# Reviewing a nanobody against a Chloropicon UBA domain-containing protein

This site asks a binder to cover greasy side chains without stranding the charged ones beside them. The target is the nascent polypeptide-associated complex subunit alpha-like UBA domain-containing protein from Chloropicon, whose helices set leucine and phenylalanine among acidic residues and lysine. All structures and binding effects described here came from prediction, with none measured at the bench.

Target sequence: MGSHEGEVRDDSNKESQQAAQALERVTDHVEERQLDENKVHKAMVALAEADKANREAQRKREKELAAVKISAEDVEVIANEFAIDKKAAELRLREMKGDLEAALKSYFD

Starting nanobody: QVQLQESGGGLVQPGGSLRLSCAASGSDFTIFFMGWYRQDPGKGRELVALITSGGNTHYAGSVKGRFTISRDNAKNTVYLEMSSLKPEDTAVYYCNAYAKIVGGPPEDFWGQGTQVTVSS

In silico complex, binder last:
């Protein structure tokens, strides 16, 4: 749209510059919209991938914890000392690889 | 600063008894987890007995039924009563305190160690 200013140099040149500017503005708007849509899509894919990875990590962790050999006596020591449920004490002991000393000390922080 | 001083080590025959004492100073003893550890030459330090601030106890399997840990908060002292001693109980015994000092992270504090030798 070369506003068709009657510049001596060339109306064709002016029209070409205005068309380039108009195309650039349209191109910028389309690119902004596509970038926004691509950002939303990329975020959704990343959330789905993070959820899958979290579920796989949780299953692996649960298997590792269940395999830890623990003593019921040790669970009772923890539960009595901190007045917590035996299930919570058992989990902490498993998290500390069955090491009662480490489990007890972990409660200071 | 927490300071621990052990006493009561020595030479004893198999089947004999000893009583180790550990006096603590420098902080509030009642909040500490207290323990006895032992170390053979060329090996790591191992837990022998633990007594929590709440008075709950734990023993290594090799000493259970033969050793008794106790604490006297009025005297700021922890004890290890050792009976039916065996040559494999020969080690340096260390007193340990585990506590959080105000403004700092939880820390281990150690005594100097006392030698226990079980030999005929």
């Amino acid at each position: 749209m070369g506003s068709h200013e009657g510049e001596v140099r060339d109306d064709s040149n002016k029209e070409s510059q205005q068309a380039a500017q108009a195309l650039e503005r349209v191109t910028d708007h389309v690119e902004e919209r596509q970038l926004d849509e691509n950002k939303v899509h990329k975020a959704m894919v990343a959330l789905a991938e993070a959820d899958k990875a979290n579920r796989e990590a949780q299953r692996k962790r649960e298997k590792e914890l269940a395999a830890v050999k623990i003593s019921a006596e040790d669970v009772e020591v923890i539960a009595n000392e901190f007045a917590i449920d035996k299930k919570a004490a058992e989990l902490r002991l498993r998290e500390m690889k069955g090491d009662l000393e480490a489990a007890l000390k972990s409660y200071f922080d | 600063q927490v300071q621990l001083q052990e006493s009561g080590g020595g030479l004893v025959q198999p089947g004999g008894s000893l009583r180790l004492s550990c006096a603590a100073s420098g902080s509030d003893f009642t909040i500490f987890f207290m323990g006895w550890y032992r170390q053979d030459p060329g090996k790591g330090r191992e837990l022998v007995a633990l007594i929590t601030s709440g008075g709950n106890t734990h023993y290594a399997g090799s000493v259970k039924g033969r050793f008794t840990i106790s604490r006297d908060n009025a005297k700021n002292t922890v004890y290890l009563e050792m009976s039916s001693l065996k040559p494999e109980d020969t080690a340096v015994y260390y007193c340990n305190a585990y506590a959080k000092i105000v403004g700092g992270p939880p820390e281990d504090f150690w005594g100097q160690g006392t030698q226990v030798t079980v030999s005929s």

Numbering runs sequentially along each chain, not by an antibody scheme. Every swap was made in the binder, and each round was compared with the parent, the best design up to that point.

## CDR2 and the target's Glu81

In round 1, glycine 54 to lysine in CDR2 was predicted to be tolerated, ranking about level with the parent. The glycine had hydrogen-bonded to target Glu81 through its own backbone. The lysine lay against that glutamate and bonded to its backbone, but formed no salt bridge. The parent was kept.

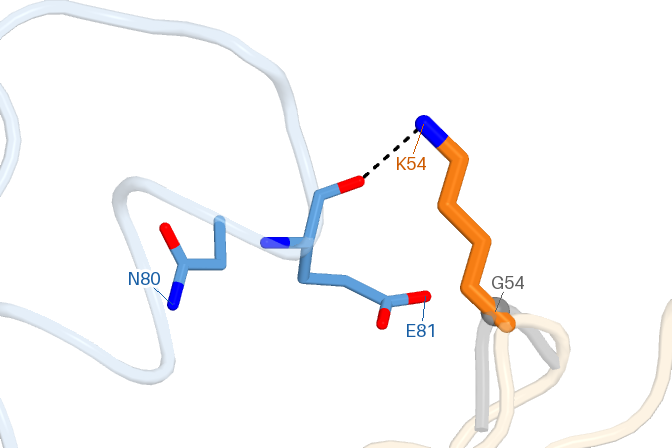
Glycine 54 to lysine beside target Asn80 and Glu81, with the old side chain gray, the new one orange and the target's residues blue. Each close-up shows one of several predicted models, with close polar atoms joined by dashes; the description keeps to bonds found in a majority of the models.

Round 2 paired glycine 54 to tyrosine with proline 106 to tryptophan in CDR3, and was predicted to be severely damaging. The parent's Gly54 had bonded to target Glu81, and its Pro106 had rested against target Phe108 and Asp109. The variant could not be placed reliably, and either large ring may have been responsible.

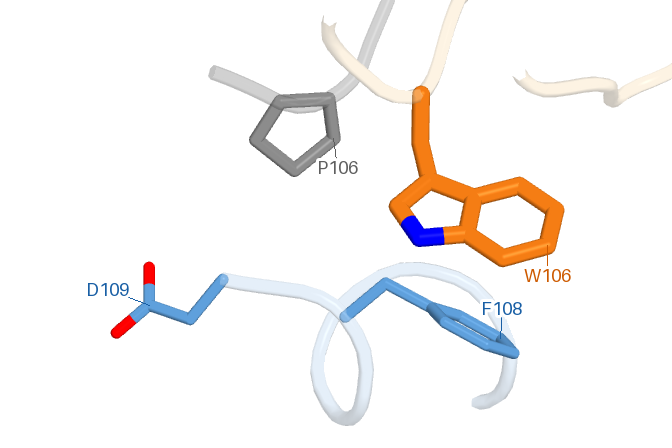
Proline 106 to tryptophan near target Phe108 and Asp109.

Asparagine 56 to tyrosine in CDR2 and valine 102 to proline in CDR3 together ranked better in round 3. Position 56 traded a hydrogen bond to target Glu81 for broader contact with Asn80 and Glu81, while position 102 had no lasting contact before or after. Binder Leu50 also reached target Leu104, and binder His58 gained a hydrogen bond to target Asp74. Both swaps were carried forward, their separate effects unresolved by this round.

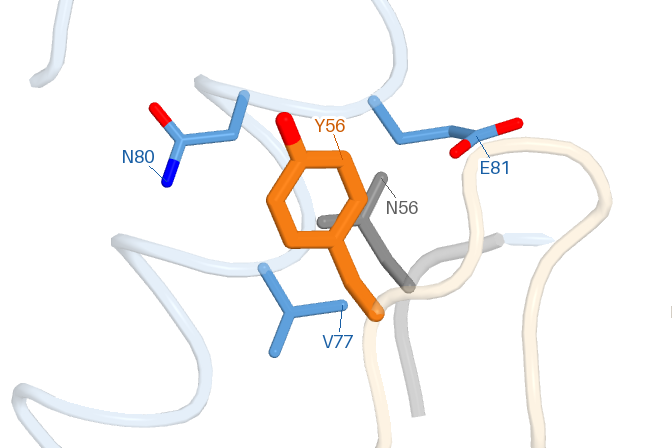
Asparagine 56 to tyrosine beside target Val77, Asn80 and Glu81.

## Either side of the target's Leu104

Round 4 brought tyrosine 98 to leucine and lysine 100 to leucine, both in CDR3, and ranked far worse. Binder Tyr98 had covered target Lys105 and Phe108, while binder Lys100 had met target Asp109. No dependable complex emerged. Losing the ring, the positive charge or both could account for that.

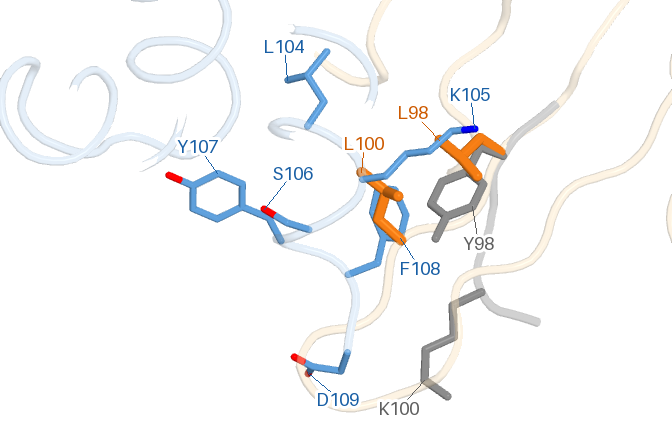
Tyrosine 98 to leucine and lysine 100 to leucine, overlaid on the parent's pose beside target Leu104 through Asp109.

Threonine 52 to isoleucine, the lone CDR2 swap of round 5, was predicted to diminish binding sharply. The threonine had hydrogen-bonded to target Glu81 while touching it and Leu104. Isoleucine left the docking uncertain, probably because it put extra carbon where a hydroxyl had served the acid.

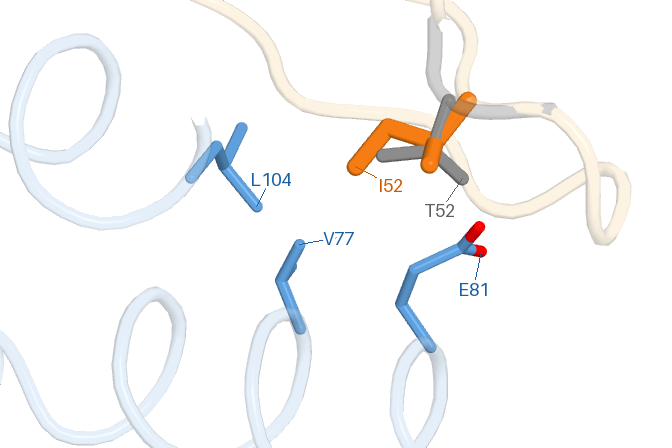
Threonine 52 to isoleucine among target Val77, Glu81 and Leu104.

Round 6 changed the neighboring serine 53 to alanine, which was computed to be favorable. The serine had hydrogen-bonded to target Glu81, whereas alanine only grazed it. The contacts do not explain the gain, though that bond was evidently dispensable. This design became the parent.

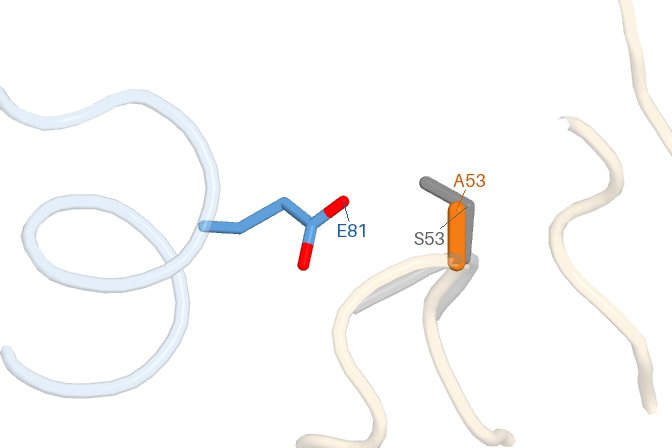
Serine 53 to alanine next to target Glu81.

## The aromatic center and its CDR2 border

Tyrosine 98 to valine with lysine 100 to arginine was predicted to be harmful in round 7. Valine kept the tyrosine's contact with target Lys105 but lost Phe108, whose backbone the arginine bonded to where lysine had only brushed the residue. Binder Phe33 shifted from target Glu81 and Phe82 toward Lys105, binder Phe32 met target Phe108, and the backbone of binder Ala53 bonded to target Glu81. These gains may not have repaid the missing ring, and the parent stood.

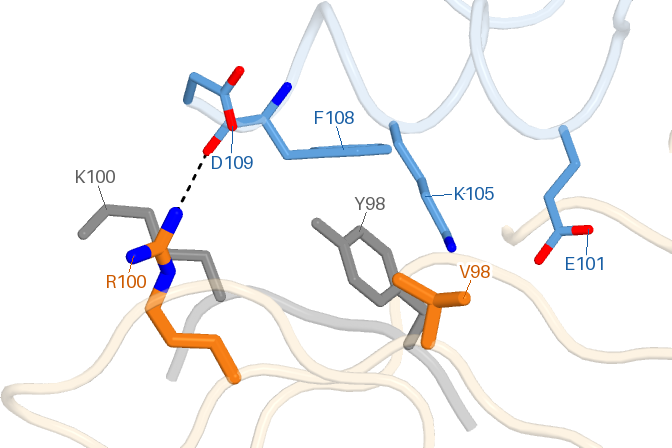
Tyrosine 98 to valine and lysine 100 to arginine near target Glu101, Lys105, Phe108 and Asp109.

For round 8, phenylalanine 33 to isoleucine in CDR1 accompanied tyrosine 98 to methionine, and the design ranked much worse. Binder Phe33 had spanned target Glu81, Phe82, Leu104 and Phe108, with binder Tyr98 covering target Lys105 and Phe108. No trustworthy arrangement remained, suggesting that aliphatic side chains could not replace both flat rings at once.

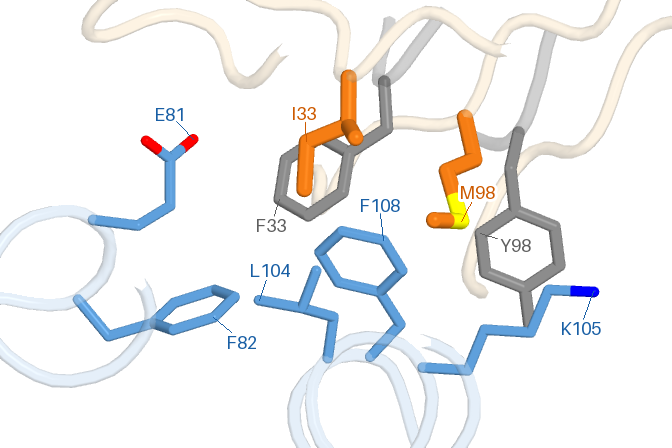
Phenylalanine 33 to isoleucine and tyrosine 98 to methionine facing target Glu81, Phe82, Leu104, Lys105 and Phe108.

Round 9, threonine 52 to tyrosine plus histidine 58 to methionine in CDR2, was computed to be highly unfavorable. Binder Thr52 had bonded to target Glu81, and binder His58 had bonded to target Asp74 while leaning on Leu100. The variant's position was unresolved. Tyrosine may have been too long to reuse the threonine's bond, and methionine could not supply the histidine's.

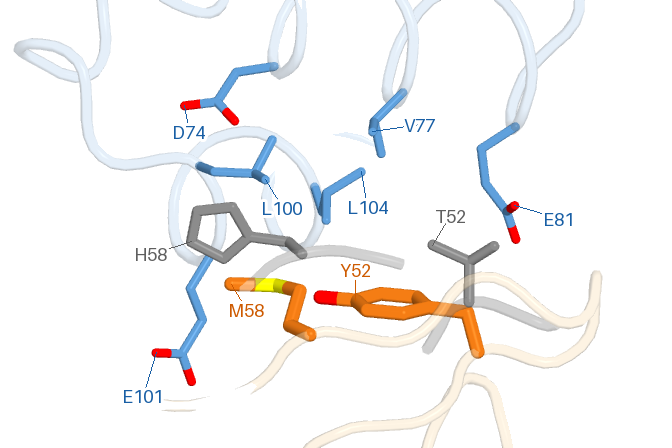
Threonine 52 to tyrosine and histidine 58 to methionine near target Asp74, Glu81, Leu100 and Leu104.

Round 10 returned tyrosine 56 to asparagine and ranked worse. The hydrogen bond to target Glu81 came back, but the ring's coverage of Val77, Asn80 and Glu81 was lost. Because binder Pro102 stayed, this isolated the tyrosine's benefit, which likely came from covering more of the helix. Tyrosine was retained.

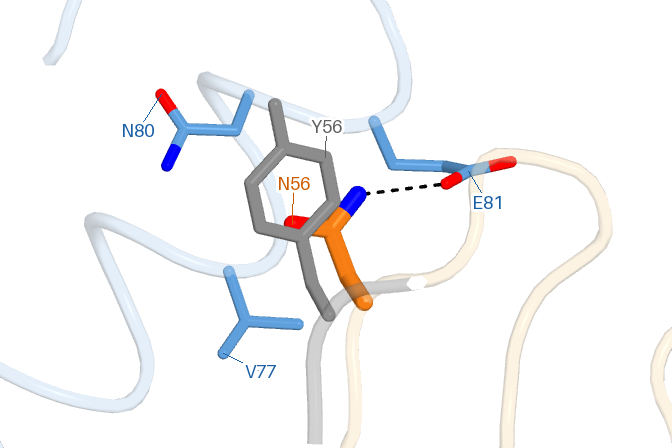
Tyrosine 56 to asparagine beside target Val77, Asn80 and Glu81.

## Around the target's Lys105 and Phe108

Proline 106 to leucine was predicted to diminish binding in round 11. Leucine kept the proline's contact with target Phe108 and added Lys105, and binder Lys100 settled against target Phe108 too. The added contacts leave the decline unexplained, though proline's rigidity may have helped shape CDR3.

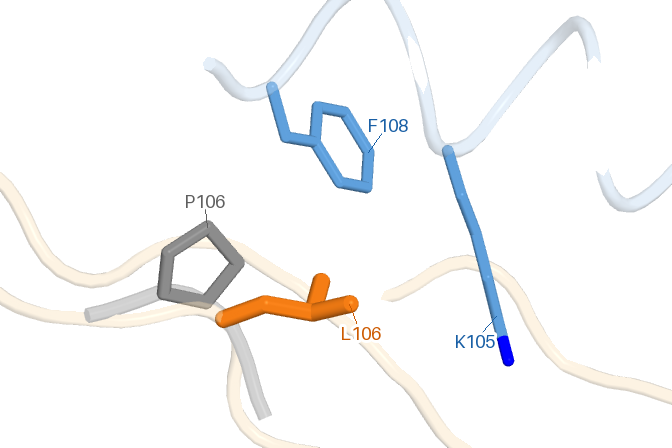
Proline 106 to leucine beside target Lys105 and Phe108.

Round 12 combined phenylalanine 33 to valine with proline 106 to tryptophan, a pair predicted to be very harmful. Both original residues had touched target Phe108, and binder Phe33 had also reached target Glu81, Phe82 and Leu104. No credible binding mode was found. Tryptophan 106 had also featured in round 2, but neither round isolated it.

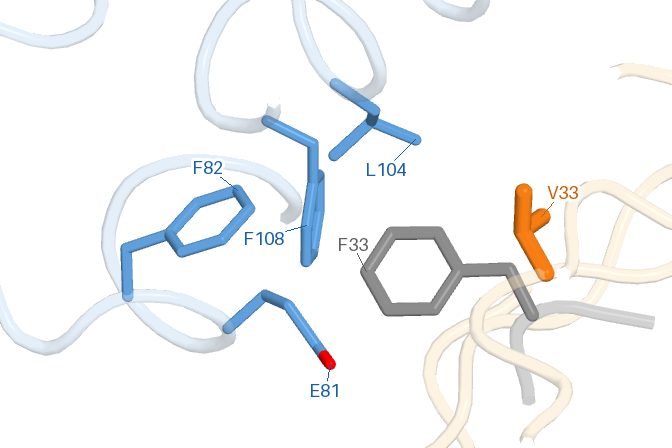
Phenylalanine 33 to valine facing target Glu81, Phe82, Leu104 and Phe108.

In round 13, alanine 99 to leucine and aspartate 108 to isoleucine in CDR3 ranked far below the parent. Binder Ala99 had only skimmed target Phe108, while binder Asp108 had formed a salt bridge with target Lys105. Isoleucine could not keep that pairing and leucine may have crowded the loop, but the uncertain structure could not separate these causes.

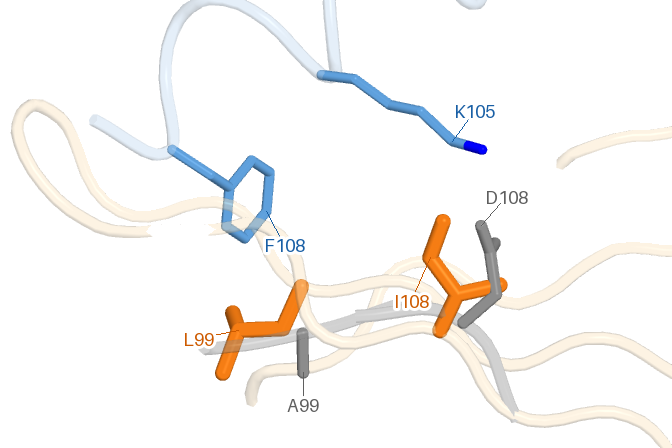
Alanine 99 to leucine and aspartate 108 to isoleucine, overlaid on the parent's pose near target Lys105 and Phe108.

Tyrosine 98 to glutamate, alone in round 14, was predicted to be strongly damaging. The ring had lain across target Lys105 and Phe108, and without it the complex was poorly defined. Although an acid might pair with lysine, it probably made a poor cover for this partly greasy surface.

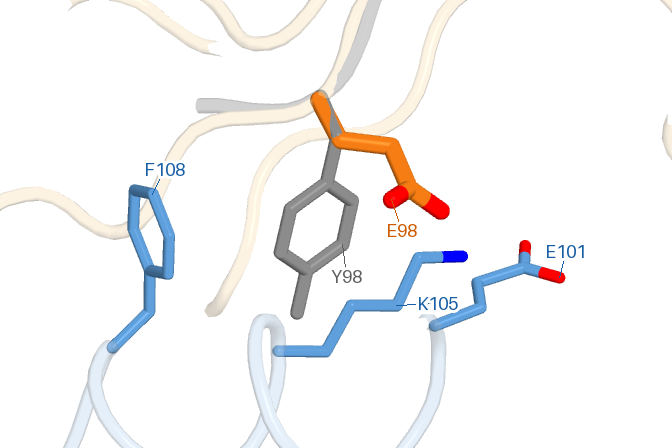
Tyrosine 98 to glutamate, overlaid on the parent's pose near target Glu101, Lys105 and Phe108.

Round 15 joined alanine 53 to asparagine with tyrosine 98 to aspartate and also ranked far worse. Binder Ala53 had sat lightly by target Glu81 and binder Tyr98 against target Lys105 and Phe108, but the variant had no reliable placement. Given round 14, the acid at 98 may have sufficed, leaving the asparagine's effect unknown.

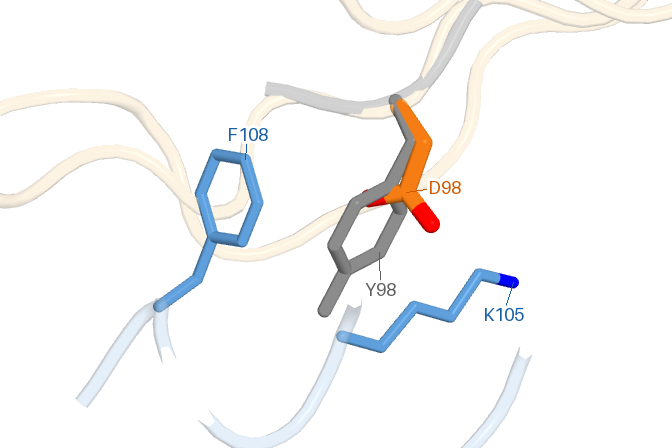
Tyrosine 98 to aspartate, overlaid on the parent's pose near target Lys105 and Phe108.

Phenylalanine 32 to leucine in CDR1 was predicted to boost binding in round 16 and was adopted. The phenylalanine had made no persistent contact, whereas leucine nestled against target Phe108, which binder Pro106 released. Binder Phe33 moved from target Glu81 and Phe82 toward Glu101 and Lys105, and the backbone of binder Ala53 bonded to target Glu81. The smaller side chain may have let CDR1 seat better.

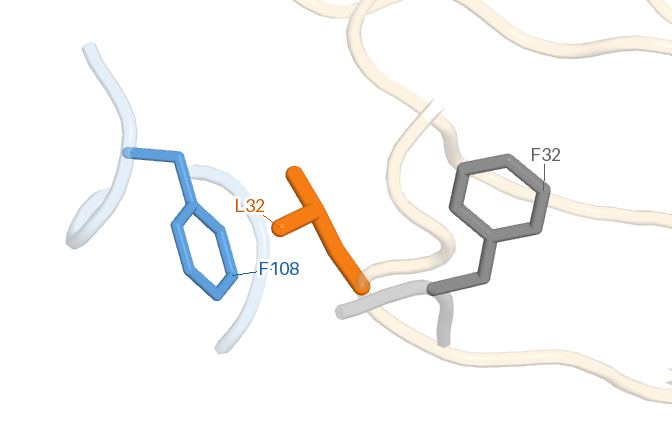
Phenylalanine 32 to leucine beside target Phe108.

## The assembled interface

The round 16 design was the best overall, carrying Leu32, Ala53, Tyr56 and Pro102. It ranked far better than the start, although its interface was predicted with only moderate confidence.

Final nanobody: QVQLQESGGGLVQPGGSLRLSCAASGSDFTILFMGWYRQDPGKGRELVALITAGGYTHYAGSVKGRFTISRDNAKNTVYLEMSSLKPEDTAVYYCNAYAKIPGGPPEDFWGQGTQVTVSS

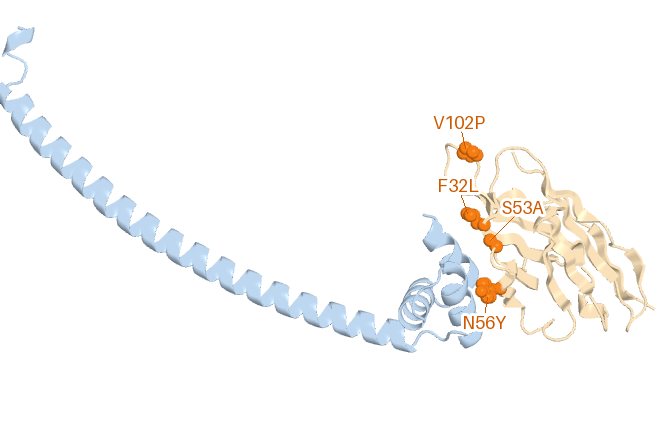
The final complex, with the target pale blue, the binder pale orange and side chains that differ from the start as orange spheres.

## What this target wants

The predictions favor nonpolar cover for target Leu104, Phe108 and the stem of Lys105, supplied by binder Leu32, Phe33, Leu50 and Tyr98. Every variant lacking Tyr98 ranked lower, as did both lacking Phe33, though the latter always carried another swap.

Around target Glu81, they favor a small hydroxyl-bearing Thr52, backbone hydrogen bonds from Ala53 and Gly54, and a ring at binder position 56 extending to target Val77 and Asn80. At the rim, binder His58 bonded to target Asp74, and framework Tyr37 and Lys64 paired with target Glu101 and Glu73, respectively, though neither framework residue was varied. Binder Asp108 kept its salt bridge to target Lys105 despite lying near the like-charged Glu101.

The predictions argue against an acid at binder position 98, a bulkier side chain at 52 and replacing Pro106, whose benefit may be structural. The contribution of binder Pro102 was never isolated.